Researcher: The target is a dinitrogenase iron-molybdenum cofactor biosynthesis protein from Bacillota.

Target sequence: MKIAVNYDNGNIFQHFGSTKQFKLYEVENQKVVSTRLLDANPQGHATLAVQLIDEKVNVVICGTLGMRMLNLLEEGGIEVCGNVEGSCDQAVEAYLEGNLQYSKEAHACSCSH

Starting nanobody, numbered sequentially along the chain: QVQLVESGGGLVQAGGSLRLSCAASGRTTYILAMGWFRQAPGKERDIVAAITSNGSRIYYADSVKGRFTISRDNAKNTVYLQMNSLKPEDTAVYYCNAKGVVLSSVDIYDSWGQGTQVTVSS

In silico complex, binder last:
Amino acid sequence: MKIAVNYDNGNIFQHFGSTKQFKLYEVENQKVVSTRLLDANPQGHATLAVQLIDEKVNVVICGTLGMRMLNLLEEGGIEVCGNVEGSCDQAVEAYLEGNLQYSKEAHACSCSH
Amino acid sequence: QVQLVESGGGLVQAGGSLRLSCAASGRTTYILAMGWFRQAPGKERDIVAAITSNGSRIYYADSVKGRFTISRDNAKNTVYLQMNSLKPEDTAVYYCNAKGVVLSSVDIYDSWGQGTQVTVSS
Repeated sequence: MKIAVNYDNGNIFQHFGSTKQFKLYEVENQKVVSTRLLDANPQGHATLAVQLIDEKVNVVICGTLGMRMLNLLEEGGIEVCGNVEGSCDQAVEAYLEGNLQYSKEAHACSCSH
Repeated sequence: QVQLVESGGGLVQAGGSLRLSCAASGRTTYILAMGWFRQAPGKERDIVAAITSNGSRIYYADSVKGRFTISRDNAKNTVYLQMNSLKPEDTAVYYCNAKGVVLSSVDIYDSWGQGTQVTVSS
């Protein structure tokens, strides 16, 4: 199982479309076995979702995102845990324990990304 | 911008098997998911099965569960529908579908093949 988190110096970067890095967590038997950083494609847009799909990411933990990005990730088969703040590592541990508080309330405006 | 080419349709006796193939080609478009729909005369086009491009999610209509299997070949950007234990009610035109996105966008669009006829005789 692979989890991605929008990453900024250990914390969850809040604006999905402006993400500079993802932190990828390999999970086996409910434990993180390795991590690495992935530089986000500077072109943005769909390339961010495509990167995660190509990395075989199952779950993304993120902050705010637009409705169209949410739909793109979900159509690509990625579970989205949105509107999360704080430490990337703590969020992943909370997800694995079943204790992560999150929502899928995306920005409703069609002109947001 | 995605072209879809179906193959493998034909005439088969009830209880028989067929395998449909759909090859996707095109530039500047990322394929998020592919699937099969079918349309019998006088009926609406209904979903049969779908699979995401990384294989993480698979869907089957209730009417085909346990009889049909969708699969994909990542290297060829191709999906297959293995149809077993065919019934006369499976007679329809089968359409390949792809959900795609142009990389400079976040908007999803559907592409469709021209269809392949499957006829199941009793």

Modeller: All structures and outcomes here are computed rather than measured, so real binding may differ.

Researcher: What happens in the first round, with Y30I+A33E+R57K in the binder?

Modeller: The predicted effect is negative. In the starting binder, Y30 in CDR1 lies against target helix residues V50, I53 and D54, hydrogen bonding to D54. Binder A33 grazes target E75, and R57 in CDR2 rests on target G77. The variant cannot be placed reliably. A glutamate near E75 might be repelled, but the three mutations cannot be judged separately.

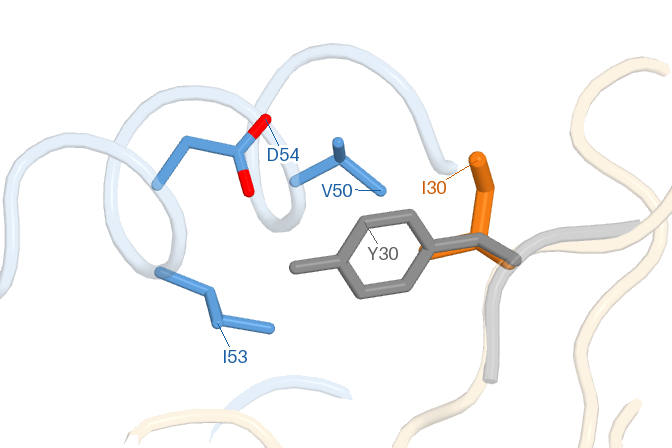
Y30I laid onto the earlier pose, with the old side chain gray, the new one orange and target V50, I53 and D54 blue. Here and below, any dashes link polar atoms that lie close in one sampled model; the text counts only contacts that most of the models share.

Researcher: What about Y30K+A33E+D107P?

Modeller: That is strongly disfavored by the calculation, so the starting design stays. No dependable pose emerges. Besides replacing the tyrosine and again putting an acid near target E75, it removes the carboxylate through which binder D107, in CDR3, forms a salt bridge with target R68.

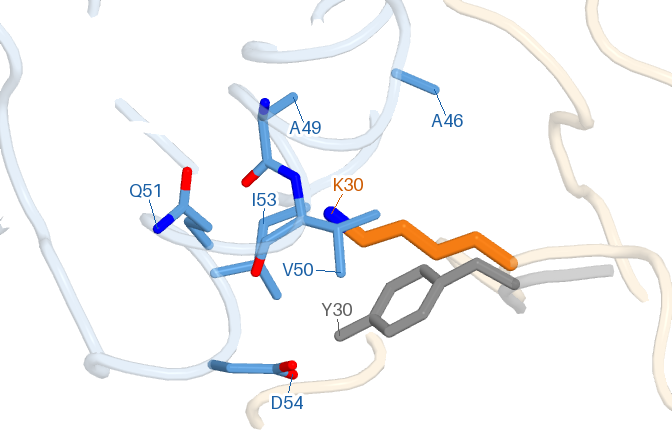
Y30K laid onto the earlier pose, near target V50, I53 and D54.

Researcher: How does S56N+G100A+V106T fare?

Modeller: It is favored by the calculation and becomes the best design so far. Binder S56 hydrogen bonds to the backbone of target G77, whereas the longer asparagine reaches target N58 and the V57 backbone. Binder N54 also gains a bond to the target's G76 backbone. In CDR3, position 100 has no steady contact either way, and T106 keeps valine's packing against target H45, R68 and L72. The added hydrogen bonding may explain the gain, though no mutation is isolated.

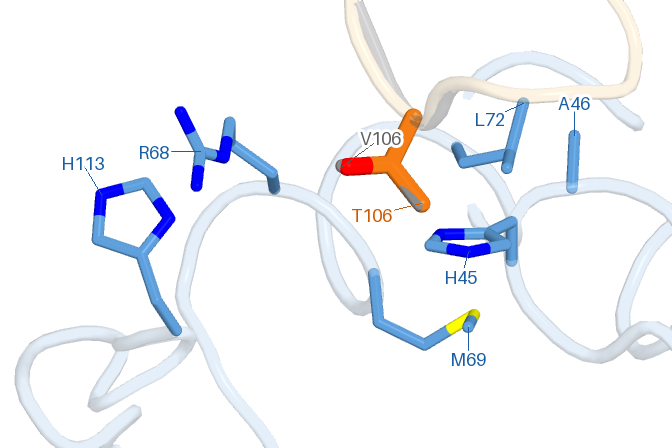
V106T among target H45, R68 and L72.

Researcher: From that design, what does L32T+K99S+T106A do?

Modeller: It has a large negative predicted effect. Beforehand, binder L32 sits against target L72, E75 and G76, binder K99 against E75, and binder T106 against H45, R68 and L72. All three side chains shrink, which plausibly strips packing from this target helix, but the variant's placement is too uncertain to show it.

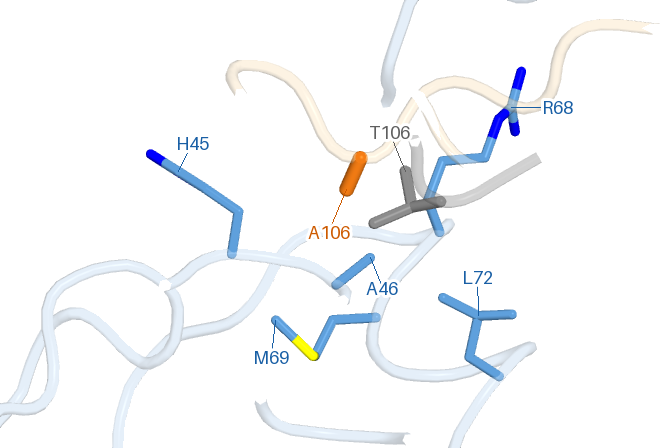
T106A beside target H45, R68 and L72.

Researcher: And L32F+L103A+T106I?

Modeller: The calculation strongly disfavors it and finds no trustworthy pose. Binder L103 only brushes target residues 44 to 47 and V50 before being shortened. Binder positions 32 and 106 both meet target L72, so enlarging them together could crowd that spot.

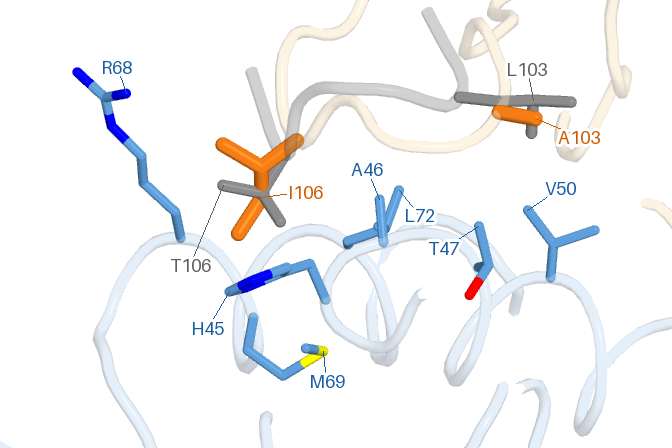
T106I and L103A near target H45, T47, R68 and L72.

Researcher: What does A33S do on its own?

Modeller: Its predicted effect is positive, and it is carried forward. Where alanine barely reaches target E75, the binder's new serine hydrogen bonds to it. A hydroxyl offers the glutamate a donor with little extra bulk and no charge, which probably accounts for the improvement.

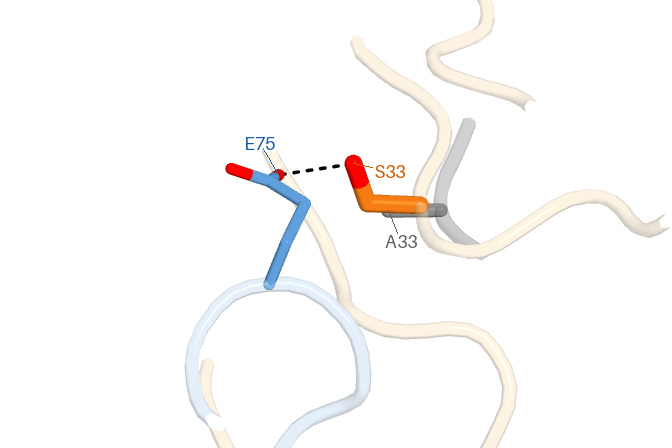
A33S next to target E75.

Researcher: How about T29S+V102Y+S104D?

Modeller: The calculation favors this set, and all three mutations join the best design so far. The contacts do little to explain why. Binder position 29 has no steady target contact before or after, and 102 still only skims target A46. Binder D104 lightly touches target Q43 as well as H45, which the serine already grazes.

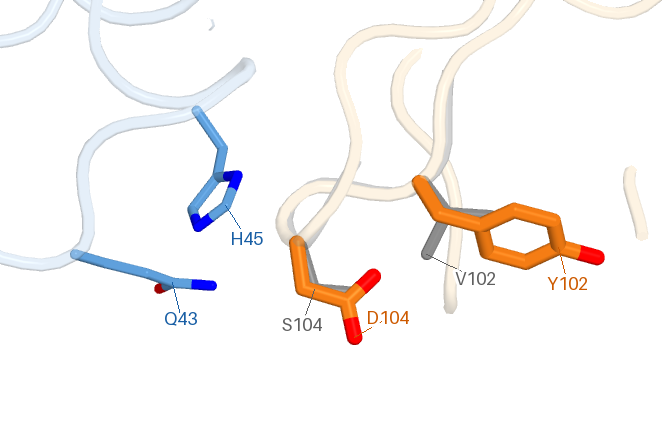
S104D and V102Y with target Q43 and H45.

Researcher: What comes of V101P?

Modeller: The predicted effect is negative, so valine stays. Proline keeps this CDR3 position's packing against target A46 and L72, yet binder Y30 loses its contacts with target I53 and D54, including the hydrogen bond. Proline restricts the backbone, so it may shift how the neighboring loop sits.

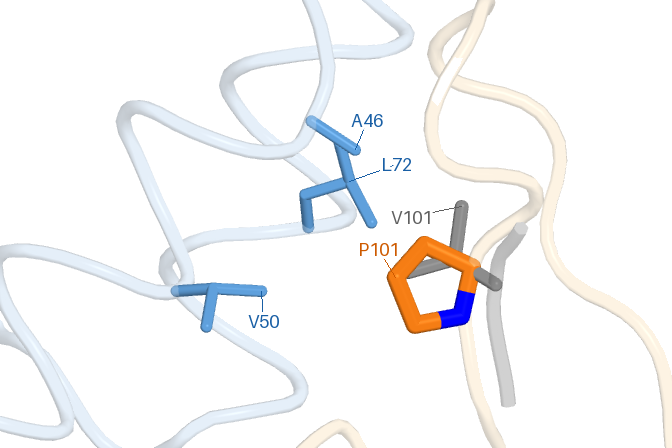
V101P beside target A46, V50 and L72.

Researcher: And Y30F?

Modeller: The predicted effect is about neutral, and tyrosine is retained. The binder's phenylalanine still lies against target V50 and I53, but loses both the packing and the hydrogen bond with D54. This suggests that the hydroxyl adds little as long as the ring covers the hydrophobic patch.

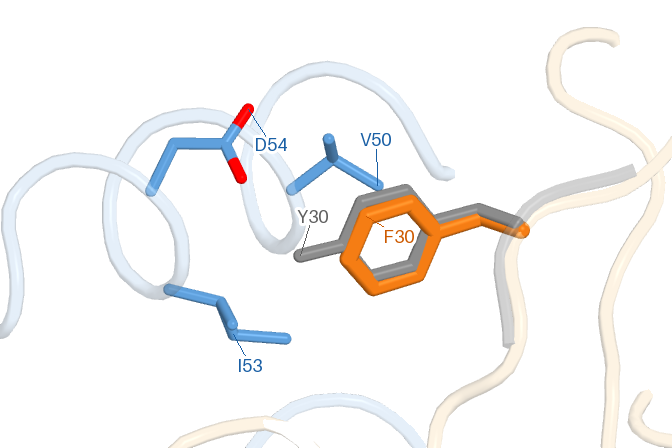
Y30F with target V50, I53 and D54.

Researcher: What is the result for N56D+L103G+T106S?

Modeller: It is heavily disfavored by the calculation, with no reliable complex. In the best design so far, binder N56 hydrogen bonds to target N58 and the G77 backbone, and binder L103 rests on target T47. Aspartate lacks asparagine's side-chain donor, glycine removes the leucine side chain, and serine drops a methyl group from binder T106, which meets target H45, R68 and L72. Any of these could contribute.

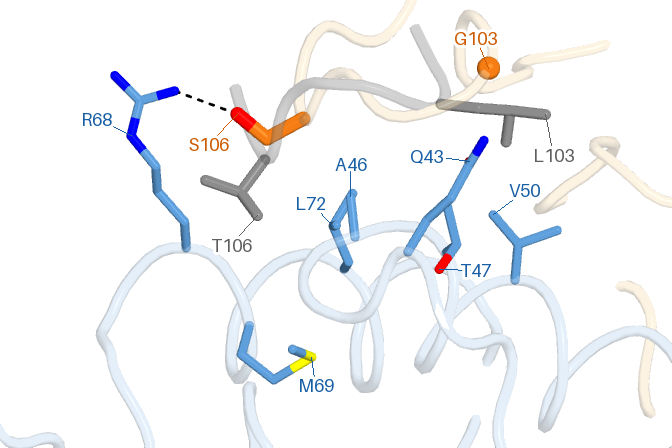
T106S and L103G near target T47, R68 and L72.

Researcher: Where does L32V+T52N+L103A lead?

Modeller: To a strongly negative predicted effect, and the binder's position is left uncertain. Shortening its two leucines may cost packing, for L32 against target L72 and E75 and for L103 against target T47. Binder T52 lies on target G76 and G77, where the surface is essentially backbone, and a longer, more polar asparagine may fit less well.

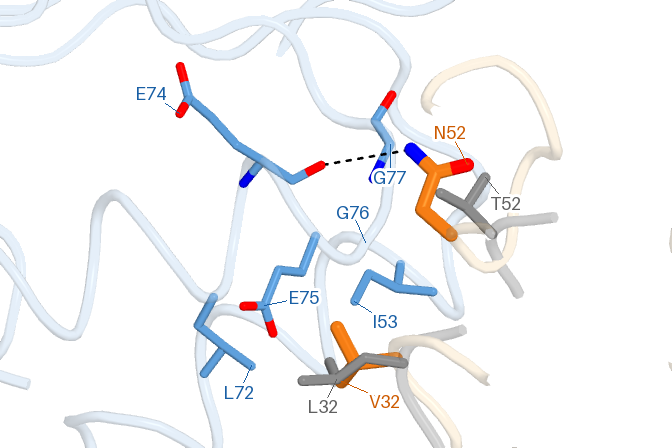
L32V and T52N near target L72, E75, G76 and G77.

Researcher: What about L103R+S105T+I108A, all in CDR3?

Modeller: The calculation disfavors it by a wide margin. Arginine only grazes target T47, where leucine packs. The backbone-to-backbone hydrogen bond between binder 105 and target A46 disappears, as does the packing of binder 108 against target N71, L72 and E75. Elsewhere, binder Y30 loses target I53 and its bond to D54, and binder V101 loses target L72. A new backbone hydrogen bond from binder T106 to target R68 apparently cannot compensate.

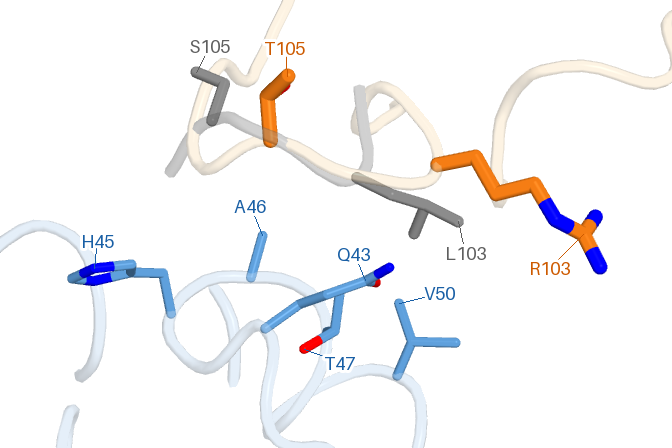
L103R and S105T with target H45, A46 and T47.

Researcher: How does Y102I+L103V+S105W compare?

Modeller: Its predicted effect is sharply negative, and no pose is credible. In the best design so far, this binder stretch runs along target A46 and T47, with S105 bonded to A46 through the backbone. Such a bond needs the chains close together, which a bulky tryptophan or two new beta-branched residues might prevent.

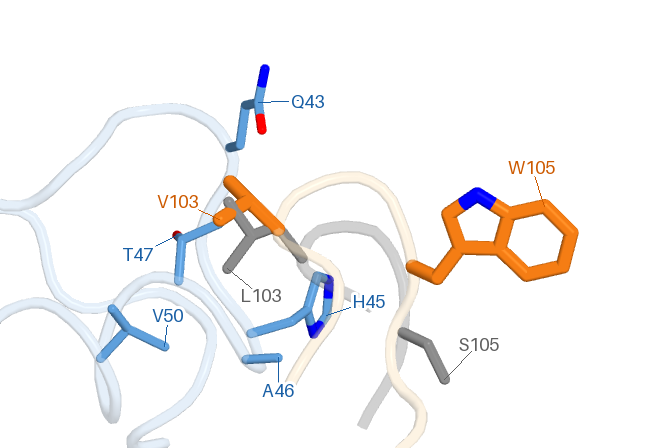
L103V and S105W near target H45, A46 and T47.

Researcher: And the round with N56L+D104N+I108N?

Modeller: It is strongly disfavored by the calculation. Leucine at binder 56 cannot make side-chain hydrogen bonds to the target loops at N58 and G77, while asparagine at binder 108 puts a polar group where isoleucine covers target L72. Binder D104 has only light contacts to lose. The two polarity swaps are plausible causes, though there is no dependable pose to check.

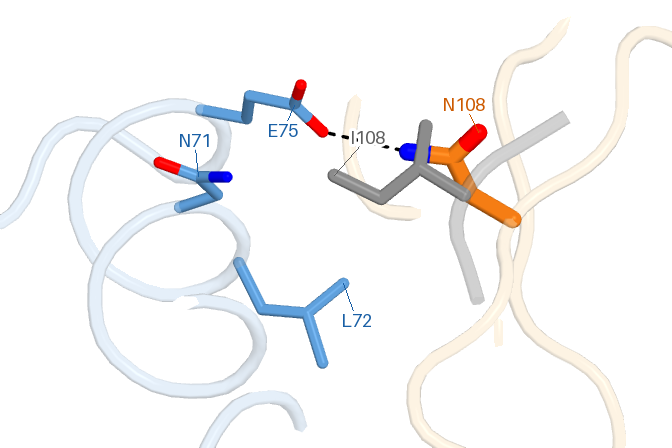
I108N beside target N71, L72 and E75.

Researcher: What does T52M+N54K+S105T give?

Modeller: A large negative predicted effect, with the complex unresolved. Binder T52 and N54 normally sit close to target G76, with N54 bonding to its backbone, and long side chains may not fit there. S105T also alters the binder residue that bonds to target A46, so CDR2 cannot be singled out.

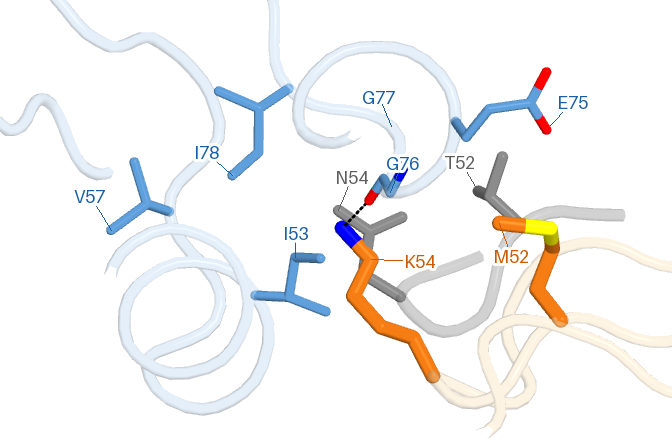
N54K and T52M near target I53, G76 and G77.

Researcher: How about S33A+T52S+T106V?

Modeller: The calculation is roughly indifferent, so the best design so far stands. Binder 33 loses its hydrogen bond to target E75, binder 52 keeps target G76 but loses G77, and binder N56 loses its bond to the G77 backbone. Valine at 106 retains threonine's contacts and adds target H113. Since A33S helps alone, something here may offset its reversal, perhaps that extra packing.

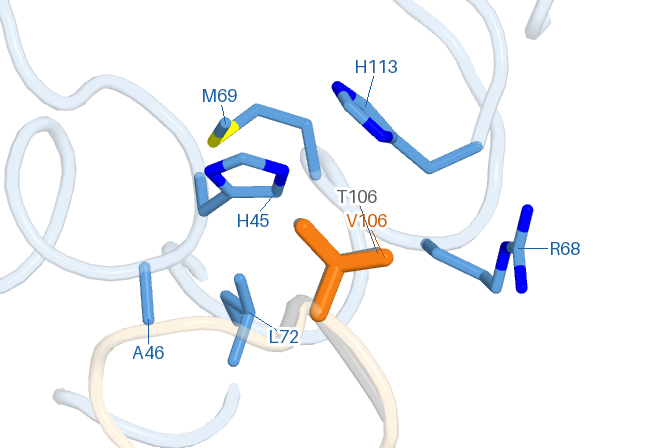
T106V among target H45, R68, L72 and H113.

Researcher: What happens with Y30F+Y102S+S105T?

Modeller: The predicted effect is strongly negative. Binder F30 keeps only target V50, binder S102 has no steady contact, and binder T105 loses the bond to target A46, merely brushing R68. Binder L32 also loses target L72, and target E75 loses its bond with binder S33 and packing with K99. New contacts form, from binder N54 to the target's V57 backbone and from binder T106 to target A46. Because Y30F alone is neutral, the CDR3 mutations or the combination are the likelier cause.

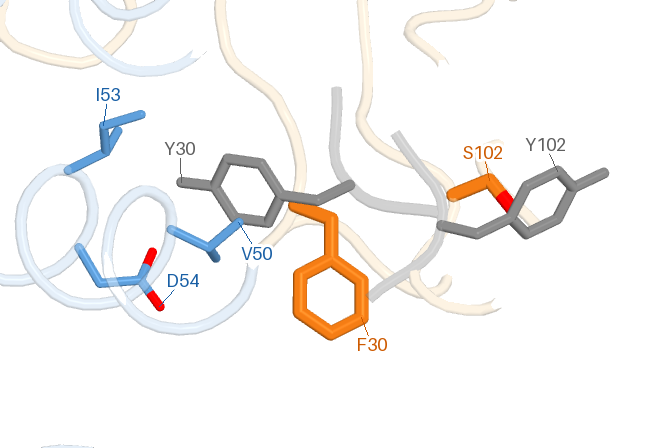
Y30F and Y102S with target V50, I53 and D54.

Researcher: And L32N+R57Y+T106L?

Modeller: That set is heavily disfavored by the calculation and cannot be placed with confidence. Binder R57 hydrogen bonds to the backbone of target E74 and rests on G77, an arrangement tyrosine may not reproduce. The other mutations flank target L72, making binder 32 polar and binder 106 bulkier, and either could disturb the packing.

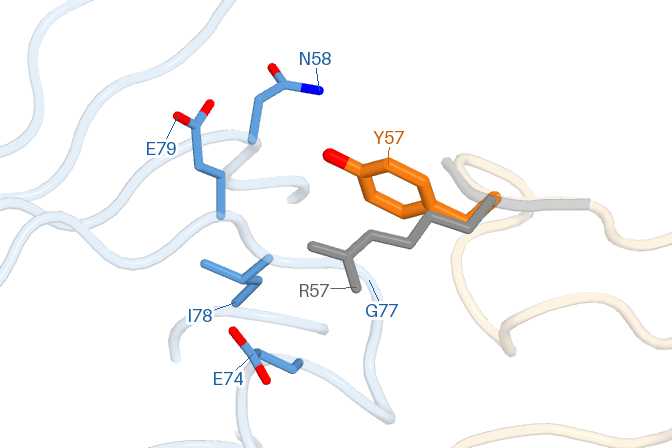
R57Y laid onto the earlier pose, near target E74, G77 and E79.

Researcher: Which design is best overall?

Modeller: The one carrying T29S+A33S+S56N+G100A+V102Y+S104D+V106T. The calculation strongly favors it over the start and predicts its interface with confidence.

Final sequence: QVQLVESGGGLVQAGGSLRLSCAASGRTSYILSMGWFRQAPGKERDIVAAITSNGNRIYYADSVKGRFTISRDNAKNTVYLQMNSLKPEDTAVYYCNAKAVYLDSTDIYDSWGQGTQVTVSS

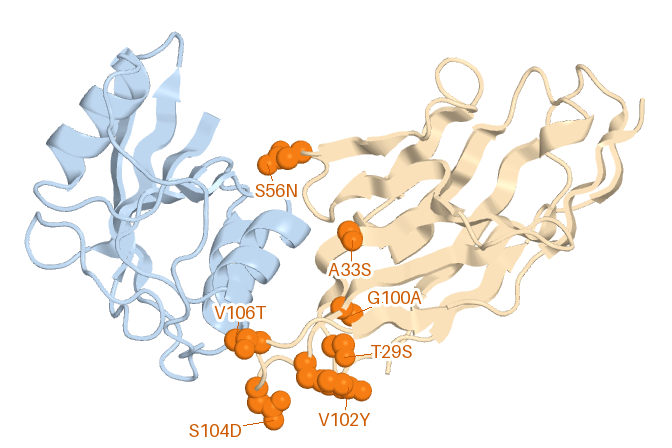
The whole final complex, with the target pale blue, the binder pale orange and side chains that differ from the start as orange spheres.

Researcher: What does this target want from a binder?

Modeller: The predictions favor hydrophobic packing around target L72 from binder L32, V101 and I108, with a compact branched residue, threonine or valine, at 106. An aromatic ring at binder 30 covers target V50 and I53, and its hydroxyl appears optional. Binder L103 rests on target T47, and binder K99 on target E75.

Around that packing, they favor short polar partners. Serine at binder 33, bonding to target E75, is the only gain traced to a single mutation. In CDR2, a small residue at 52 and hydrogen bonding from N54, N56 and R57 suit the target's exposed backbone from E74 to G77. In CDR3, S105 pairs with the backbone of target A46, and acidic D107 with target R68.

The predictions argue against proline at binder 101. They also disfavor every combination tried that replaces binder L32, L103, S105 or I108, or puts glutamate at 33, although those mutations always come with others and their individual costs remain uncertain.